Engineer: How does a nanobody cover a site that mixes greasy helical side chains, charged groups and a strand's polar backbone? The target is a resolvase/invertase-type recombinase catalytic domain-containing protein from Eubacteriales.

Target sequence: MDEQKRLRAWVYARIPGDYDGTMNSYKVCSMQALHDGCDIVGGSIDERGGWLLRPGYRDMMQQIKGGKVDRVYICRMRQISGKERHLYSFFKRLMQHGVQVTAMEYSLRDRVNMFRLARRVERYATRKRRQLPW

Starting nanobody: QVQLQESGGGLVQPGGSLRLSCAASGSIFNILFTGWYRQAPGKQRELVAAIFNDGDTLYADSVKGRFTISRDNAKNTVYLQMNSLKPEDTAVYYCTAYDHKAGRNYWGQGTQVTVSS

Modelled complex:
Amino acid sequence: MDEQKRLRAWVYARIPGDYDGTMNSYKVCSMQALHDGCDIVGGSIDERGGWLLRPGYRDMMQQIKGGKVDRVYICRMRQISGKERHLYSFFKRLMQHGVQVTAMEYSLRDRVNMFRLARRVERYATRKRRQLPW
Amino acid sequence: QVQLQESGGGLVQPGGSLRLSCAASGSIFNILFTGWYRQAPGKQRELVAAIFNDGDTLYADSVKGRFTISRDNAKNTVYLQMNSLKPEDTAVYYCTAYDHKAGRNYWGQGTQVTVSS
Repeated sequence: MDEQKRLRAWVYARIPGDYDGTMNSYKVCSMQALHDGCDIVGGSIDERGGWLLRPGYRDMMQQIKGGKVDRVYICRMRQISGKERHLYSFFKRLMQHGVQVTAMEYSLRDRVNMFRLARRVERYATRKRRQLPW
Repeated sequence: QVQLQESGGGLVQPGGSLRLSCAASGSIFNILFTGWYRQAPGKQRELVAAIFNDGDTLYADSVKGRFTISRDNAKNTVYLQMNSLKPEDTAVYYCTAYDHKAGRNYWGQGTQVTVSS
């Protein structure tokens, strides 16, 4: 019990068209990760409005895939995406690598979507563990 | 493309001070923040301090009050003044700069800081 391992945190922020808001999101998430007792091992941002070109998101996913991240900090779920389909893909990737996500704010819509997506992700994990074809 | 060069590491006794420098060159106009990470043997890399392009700073709780990050824009150099050094501060210190247009960090090669009697 004398040895404690701090979680490795990645900070992500994205508010297209709002550079100052993106920077503030990054700062707030960084401060929260430090307050939670995490080690911040890296972070990234994206500035584009679409889903296509997101080097910051890609970098985050590479680090998660490499087993280097335990928790992702974001300010709002819509900084990942406003579309349920993209959020499901995001959560599935994190679950596959045992990575938690923490948001600073959750809207009512976020909470409803998170509940629905969590159930879909749990069904996916159950199918993979049982090696079912669907 | 950004190049970062750290300097100022070395061996120092507990209670001593060191000043690390990180000189940036290349395409530096899109850097959102510059900072210092450290990694001790057998431990994970961790953020130590960061300074944003608007001047705001962040510090890990373990170094607050002892370390100060600052920037000299004329020299494109960021400094980490480390006071009241402890053996627990022993690590390789890495400078990093985040380019928000490229969406990536640039890293220096690291400079060793050793605090021992």

Analyst: It has to bury the nonpolar surface while finding partners for the polar groups. At the start, its CDR1 and CDR2 loops meet the target's helical Y19, M23, Y26 and K27, while its framework and CDR3 lie along the stretch from D39 to E47. All structures and binding changes here come from computation, not experiment. Numbering is sequential along each chain and follows no antibody scheme.

Engineer: Each mutant is compared with the best design so far, the parent sequence. Binder L58, in CDR2, rests against target M31. What does L58I do?

Analyst: Computed binding is about the same, so L58 stays. Isoleucine only grazes target S30 and M31, but its similar size and hydrophobicity probably make it an adequate substitute.

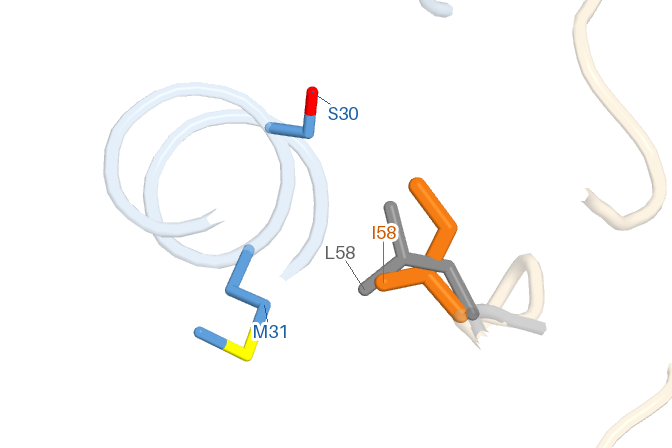
L58I beside target S30 and M31, with the old side chain gray, the new one orange and target residues blue. Dashes in these pictures mark polar contacts in a single prediction; the text follows the consensus of the predictions, so the two can differ.

Engineer: Binder N53, also in CDR2, hydrogen-bonds to target Y19. How about N53Y?

Analyst: It is predicted to impair binding and is dropped. The tyrosine lies against target K27, and the nanobody sits differently. The bulky ring may be unable to reproduce the small amide's bond to Y19.

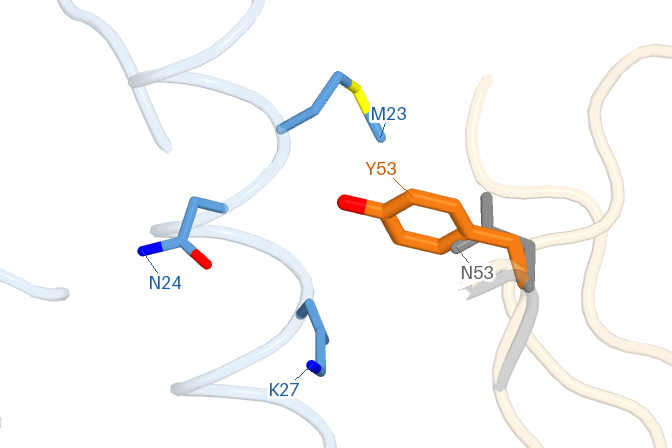
N53Y near target M23, N24 and K27, with the old binder laid onto the new pose.

Engineer: Back at the leucine touching target M31, what happens with L58F?

Analyst: Computed binding goes down sharply, and no reliable binding arrangement emerges. Since isoleucine is tolerated, a rigid aromatic ring may be too large for this spot.

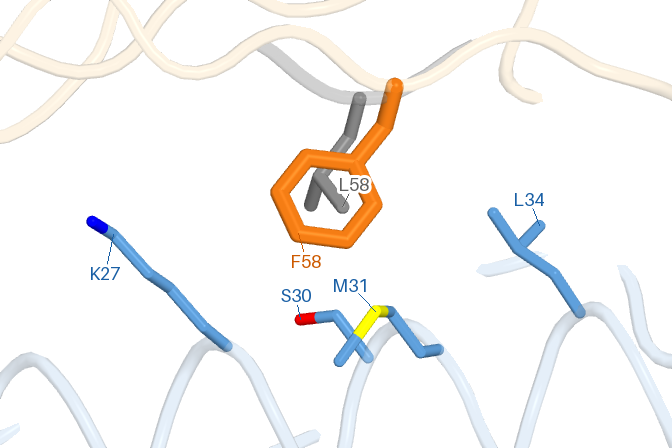
L58F with target K27, S30, M31 and L34.

Engineer: In CDR1, binder F33 leans on target Y26. What comes of F33L?

Analyst: A predicted gain, and F33L enters the parent sequence. Leucine keeps the Y26 contact and also reaches target M23, although binder Y98 loses touch with target S44. A smaller aliphatic group seems to fit this helix face better than a ring.

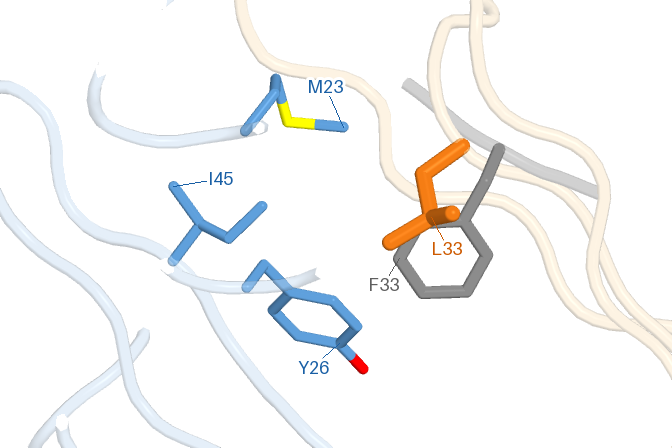
F33L with target M23, Y26 and I45.

Engineer: Binder F52, in CDR2, sits against target M23, Y26 and K27. How does F52Y fare?

Analyst: It underperforms badly in silico, so F52 stays. The mutant has no dependable placement on the target. One possibility is that the added hydroxyl lacks room or a polar partner there.

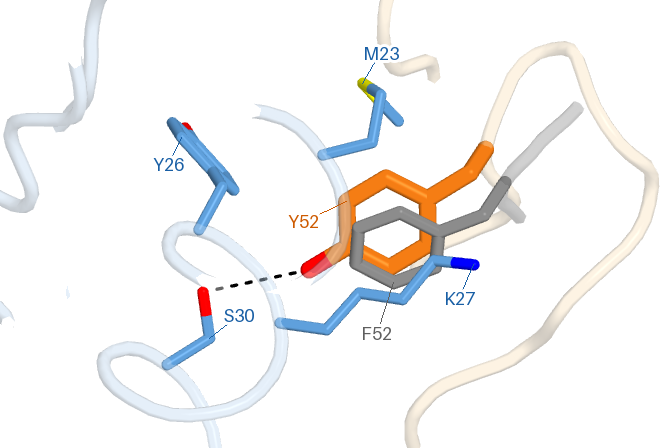
F52Y with target M23, Y26, K27 and S30.

Engineer: In CDR3, binder Y98 touches target I45 and hydrogen-bonds to its backbone. What about Y98F?

Analyst: That is computed to be strongly unfavorable. Phenylalanine contacts target M23 and I45, but the hydrogen bond disappears with the hydroxyl. A ring beside this strand may need that polar anchor.

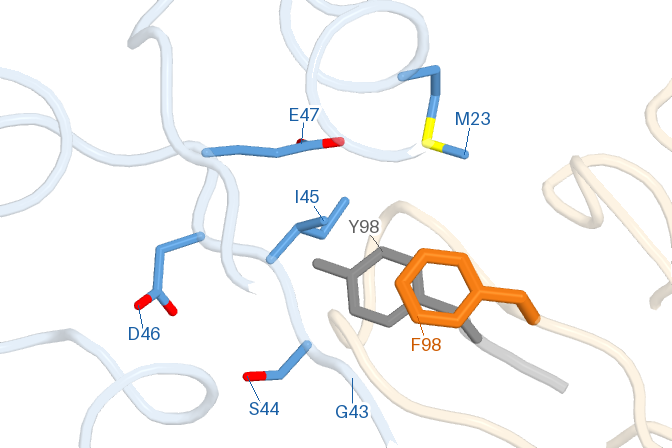
Y98F with target M23 and G43 through E47.

Engineer: Suppose F52L replaces the ring that meets target M23, Y26 and K27?

Analyst: The predicted loss is large, and the docking becomes uncertain. Leucine is still hydrophobic, which suggests that this position also depends on phenylalanine's broad, flat shape.

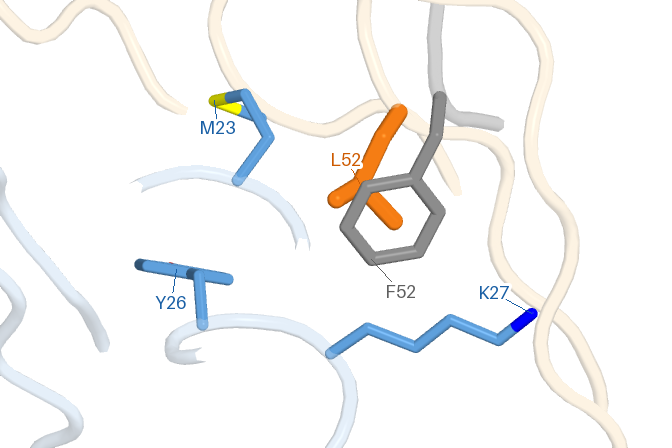
L52 and the original F52 in the F52L edit, beside target M23, Y26 and K27.

Engineer: And F52Q, which offers an amide to those same target residues?

Analyst: Computed binding again goes down steeply, with no trustworthy pose. Glutamine probably covers the nonpolar patch poorly. Taken with tyrosine and leucine, it points to a preference for an unsubstituted aromatic ring, and the parent sequence keeps F52.

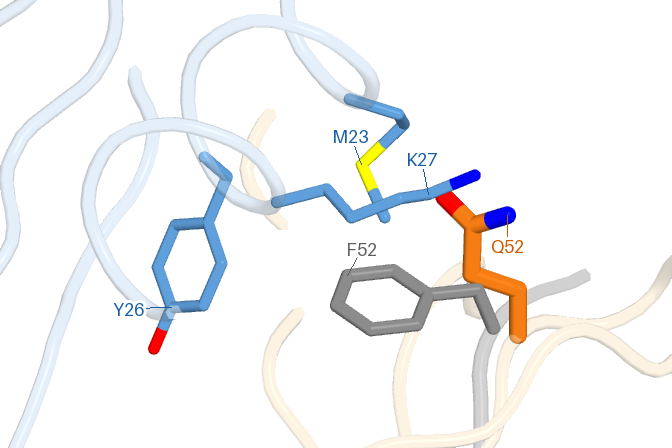
F52Q laid onto the earlier design's pose, with target M23, Y26 and K27.

Engineer: Binder L58 now contacts target S30 as well as M31. What does L58T give?

Analyst: It is predicted to impair binding severely, leaving the nanobody's position unresolved. Threonine is branched like the tolerated isoleucine but is smaller and more polar, so a medium-sized aliphatic side chain seems to matter. L58 stays.

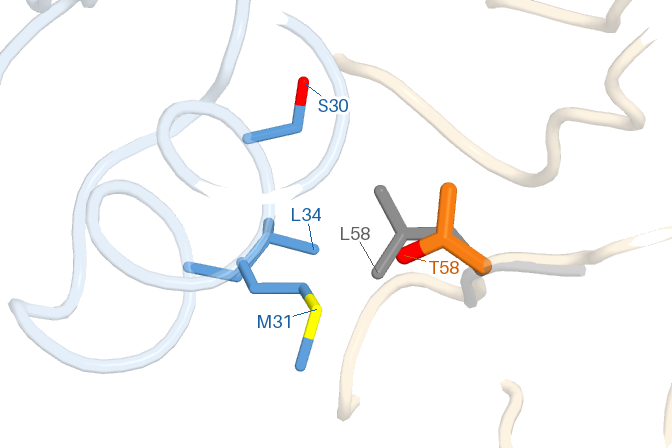
L58T laid onto the earlier design's pose, with target S30, M31 and L34.

Engineer: Binder Y98 still lies against target I45 and bonds to its backbone. How does Y98L compare?

Analyst: It outperforms the parent sequence in silico and is carried forward with F33L. Leucine contacts target Y26 instead. Elsewhere, binder N53 and the backbone of binder I31 gain hydrogen bonds to target Y19, and binder D54 meets target M23. Removing the ring may let the loops settle against the helix, repaying the lost bond in a way phenylalanine does not.

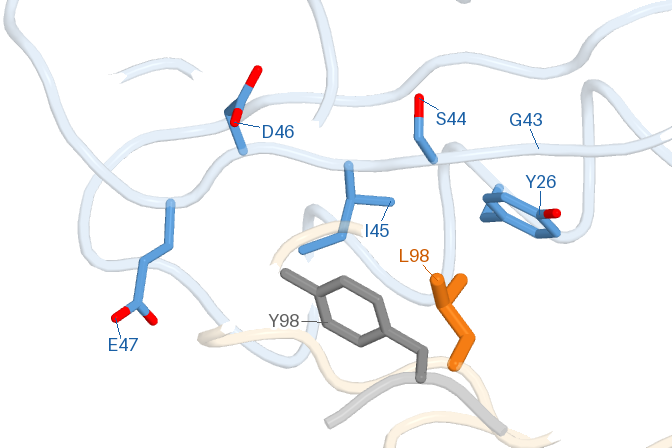
Y98L with target Y26 and G43 through E47.

Engineer: Binder G103, in CDR3, makes a backbone-to-backbone hydrogen bond with target I45. What follows from G103R?

Analyst: A large predicted loss, so glycine stays. Arginine touches target P55, and the bond to I45 is gone. Glycine probably allows a close approach or a backbone shape that a long side chain disturbs.

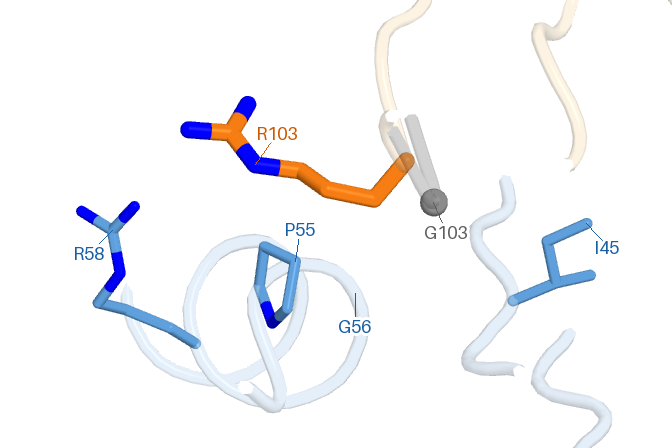
G103R with target I45, P55, G56 and R58.

Engineer: Binder D99, in the same loop, only brushes target I45. What about D99S?

Analyst: Computed binding goes up, making the parent sequence F33L+Y98L+D99S. Serine has the same marginal contact, so the contacts don't explain the gain. An effect of charge or loop shape is only a guess.

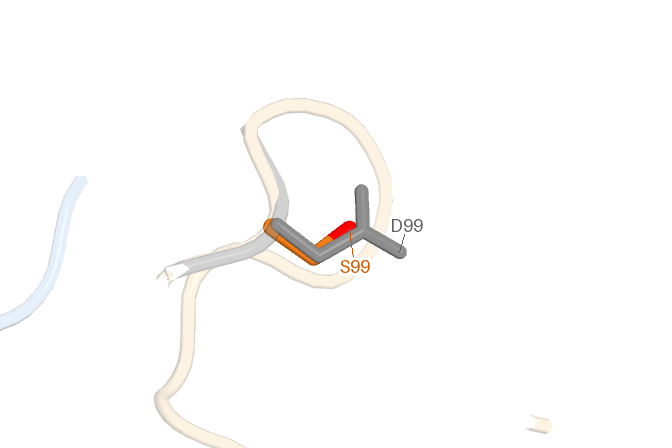
D99S, with no target residue close enough to be drawn.

Engineer: Binder L98 rests on target Y26. What does L98F do in this background?

Analyst: It is computed to be highly unfavorable, and L98 stays. The ring contacts target I45 instead of Y26. Binder I31 loses its backbone bond to target Y19, while binder D54 and H100 lose contact with target M23 and I45, respectively. This fits the idea that a ring here hinders the loops from settling, and phenylalanine has no hydroxyl to compensate.

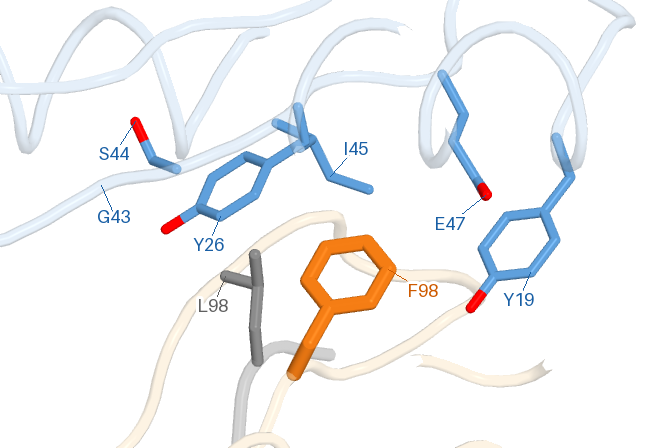
L98F with target Y19, Y26, G43, S44, I45 and E47.

Engineer: In CDR2, binder D54 touches target M23 and forms a salt bridge with target K27. How does D54I turn out?

Analyst: It underperforms in silico and is set aside. Isoleucine keeps the M23 contact, and binder L32 picks up target T22, but the salt bridge is lost. Pairing with the lysine appears to be worth more than extra hydrophobic surface.

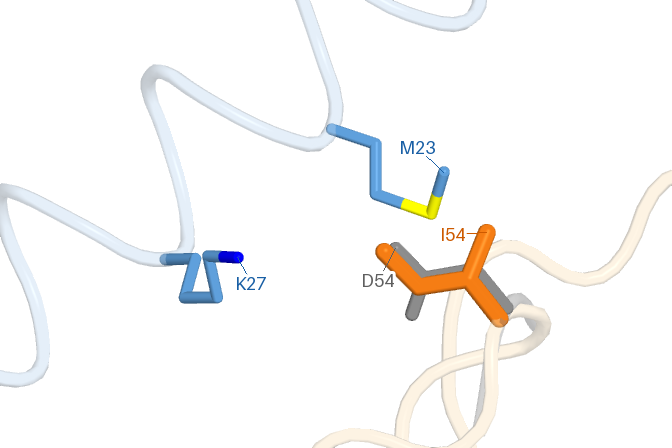
D54I with target M23 and K27.

Engineer: Binder L33 currently sits against target Y26. What is the effect of L33V?

Analyst: Predicted binding is essentially unchanged, and the parent sequence keeps leucine. Valine also reaches Y26, suggesting that either compact aliphatic group serves where phenylalanine fits less well.

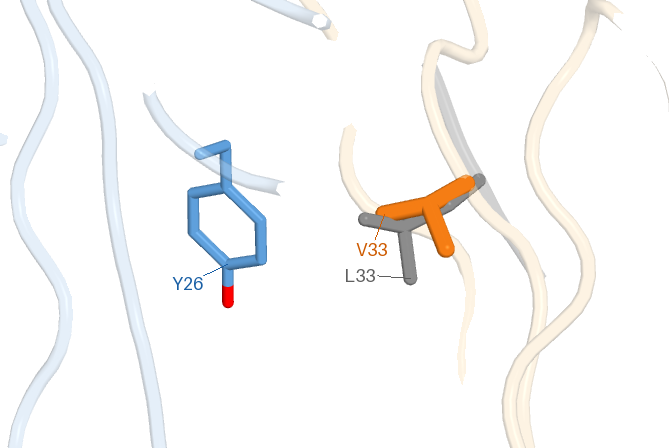
L33V with target Y26.

Engineer: Binder R104, in CDR3, makes only glancing contact with target D59. What happens with R104N?

Analyst: Computed binding goes down a long way, so R104 stays. Asparagine has no persistent target contact. Arginine might supply longer-range attraction to D59 or support the loop, but so faint a contact doesn't account for the size of the loss.

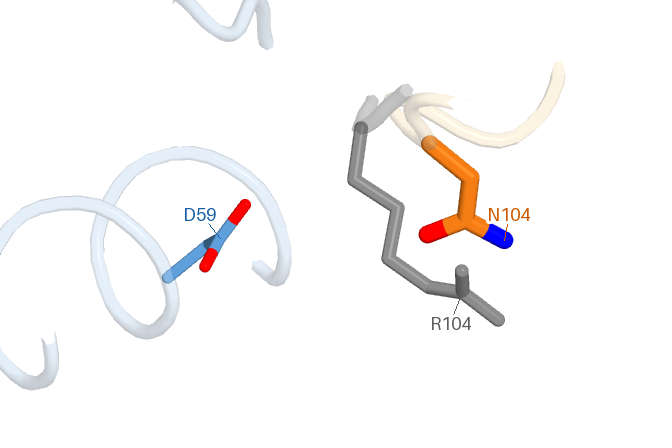
R104N with target D59.

Engineer: Which design comes out best overall?

Analyst: F33L+Y98L+D99S, which is predicted to bind far better than the starting nanobody and has a confidently modelled interface.

Its sequence: QVQLQESGGGLVQPGGSLRLSCAASGSIFNILLTGWYRQAPGKQRELVAAIFNDGDTLYADSVKGRFTISRDNAKNTVYLQMNSLKPEDTAVYYCTALSHKAGRNYWGQGTQVTVSS

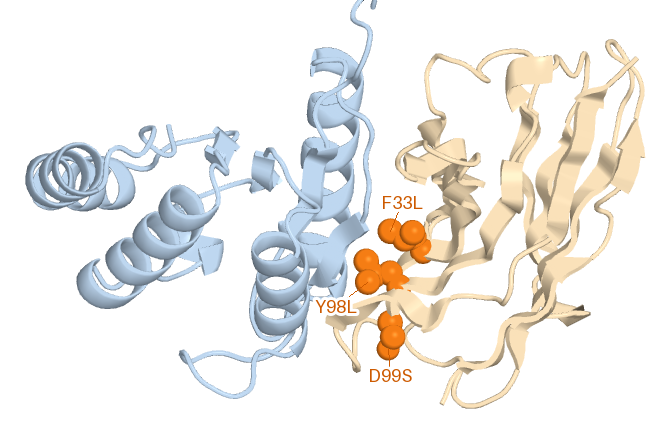
The whole final complex, with the target pale blue, the binder pale orange and the side chains of F33L+Y98L+D99S as orange spheres.

Engineer: So what does this target want from a binder?

Analyst: The predictions favor closely fitted hydrophobic side chains along the helix. On the binder, that means phenylalanine at 52 against target M23, Y26 and K27, with leucine or valine at 33 and leucine at 98 against Y26. Position 58 takes leucine or isoleucine, and its leucine ends up beside target L34.

Polar contacts surround that patch. Binder D54 and D56 pair with target K27, and binder N53 and the I31 backbone bond to target Y19. Binder G103 and L47 make backbone bonds with target I45 and I40, while binder K101 pairs with target E47. Of these, only N53, D54 and G103 are probed by edits, and each is favored over its replacement. Serine at 99 and arginine at 104 are also preferred, for reasons the contacts leave open.

The predictions argue against phenylalanine at 33, 58 or 98, tyrosine at 53, threonine at 58, and tyrosine, leucine or glutamine at 52. They also disfavor trading D54's charge for hydrophobic bulk or putting a long side chain at 103, where the backbones meet.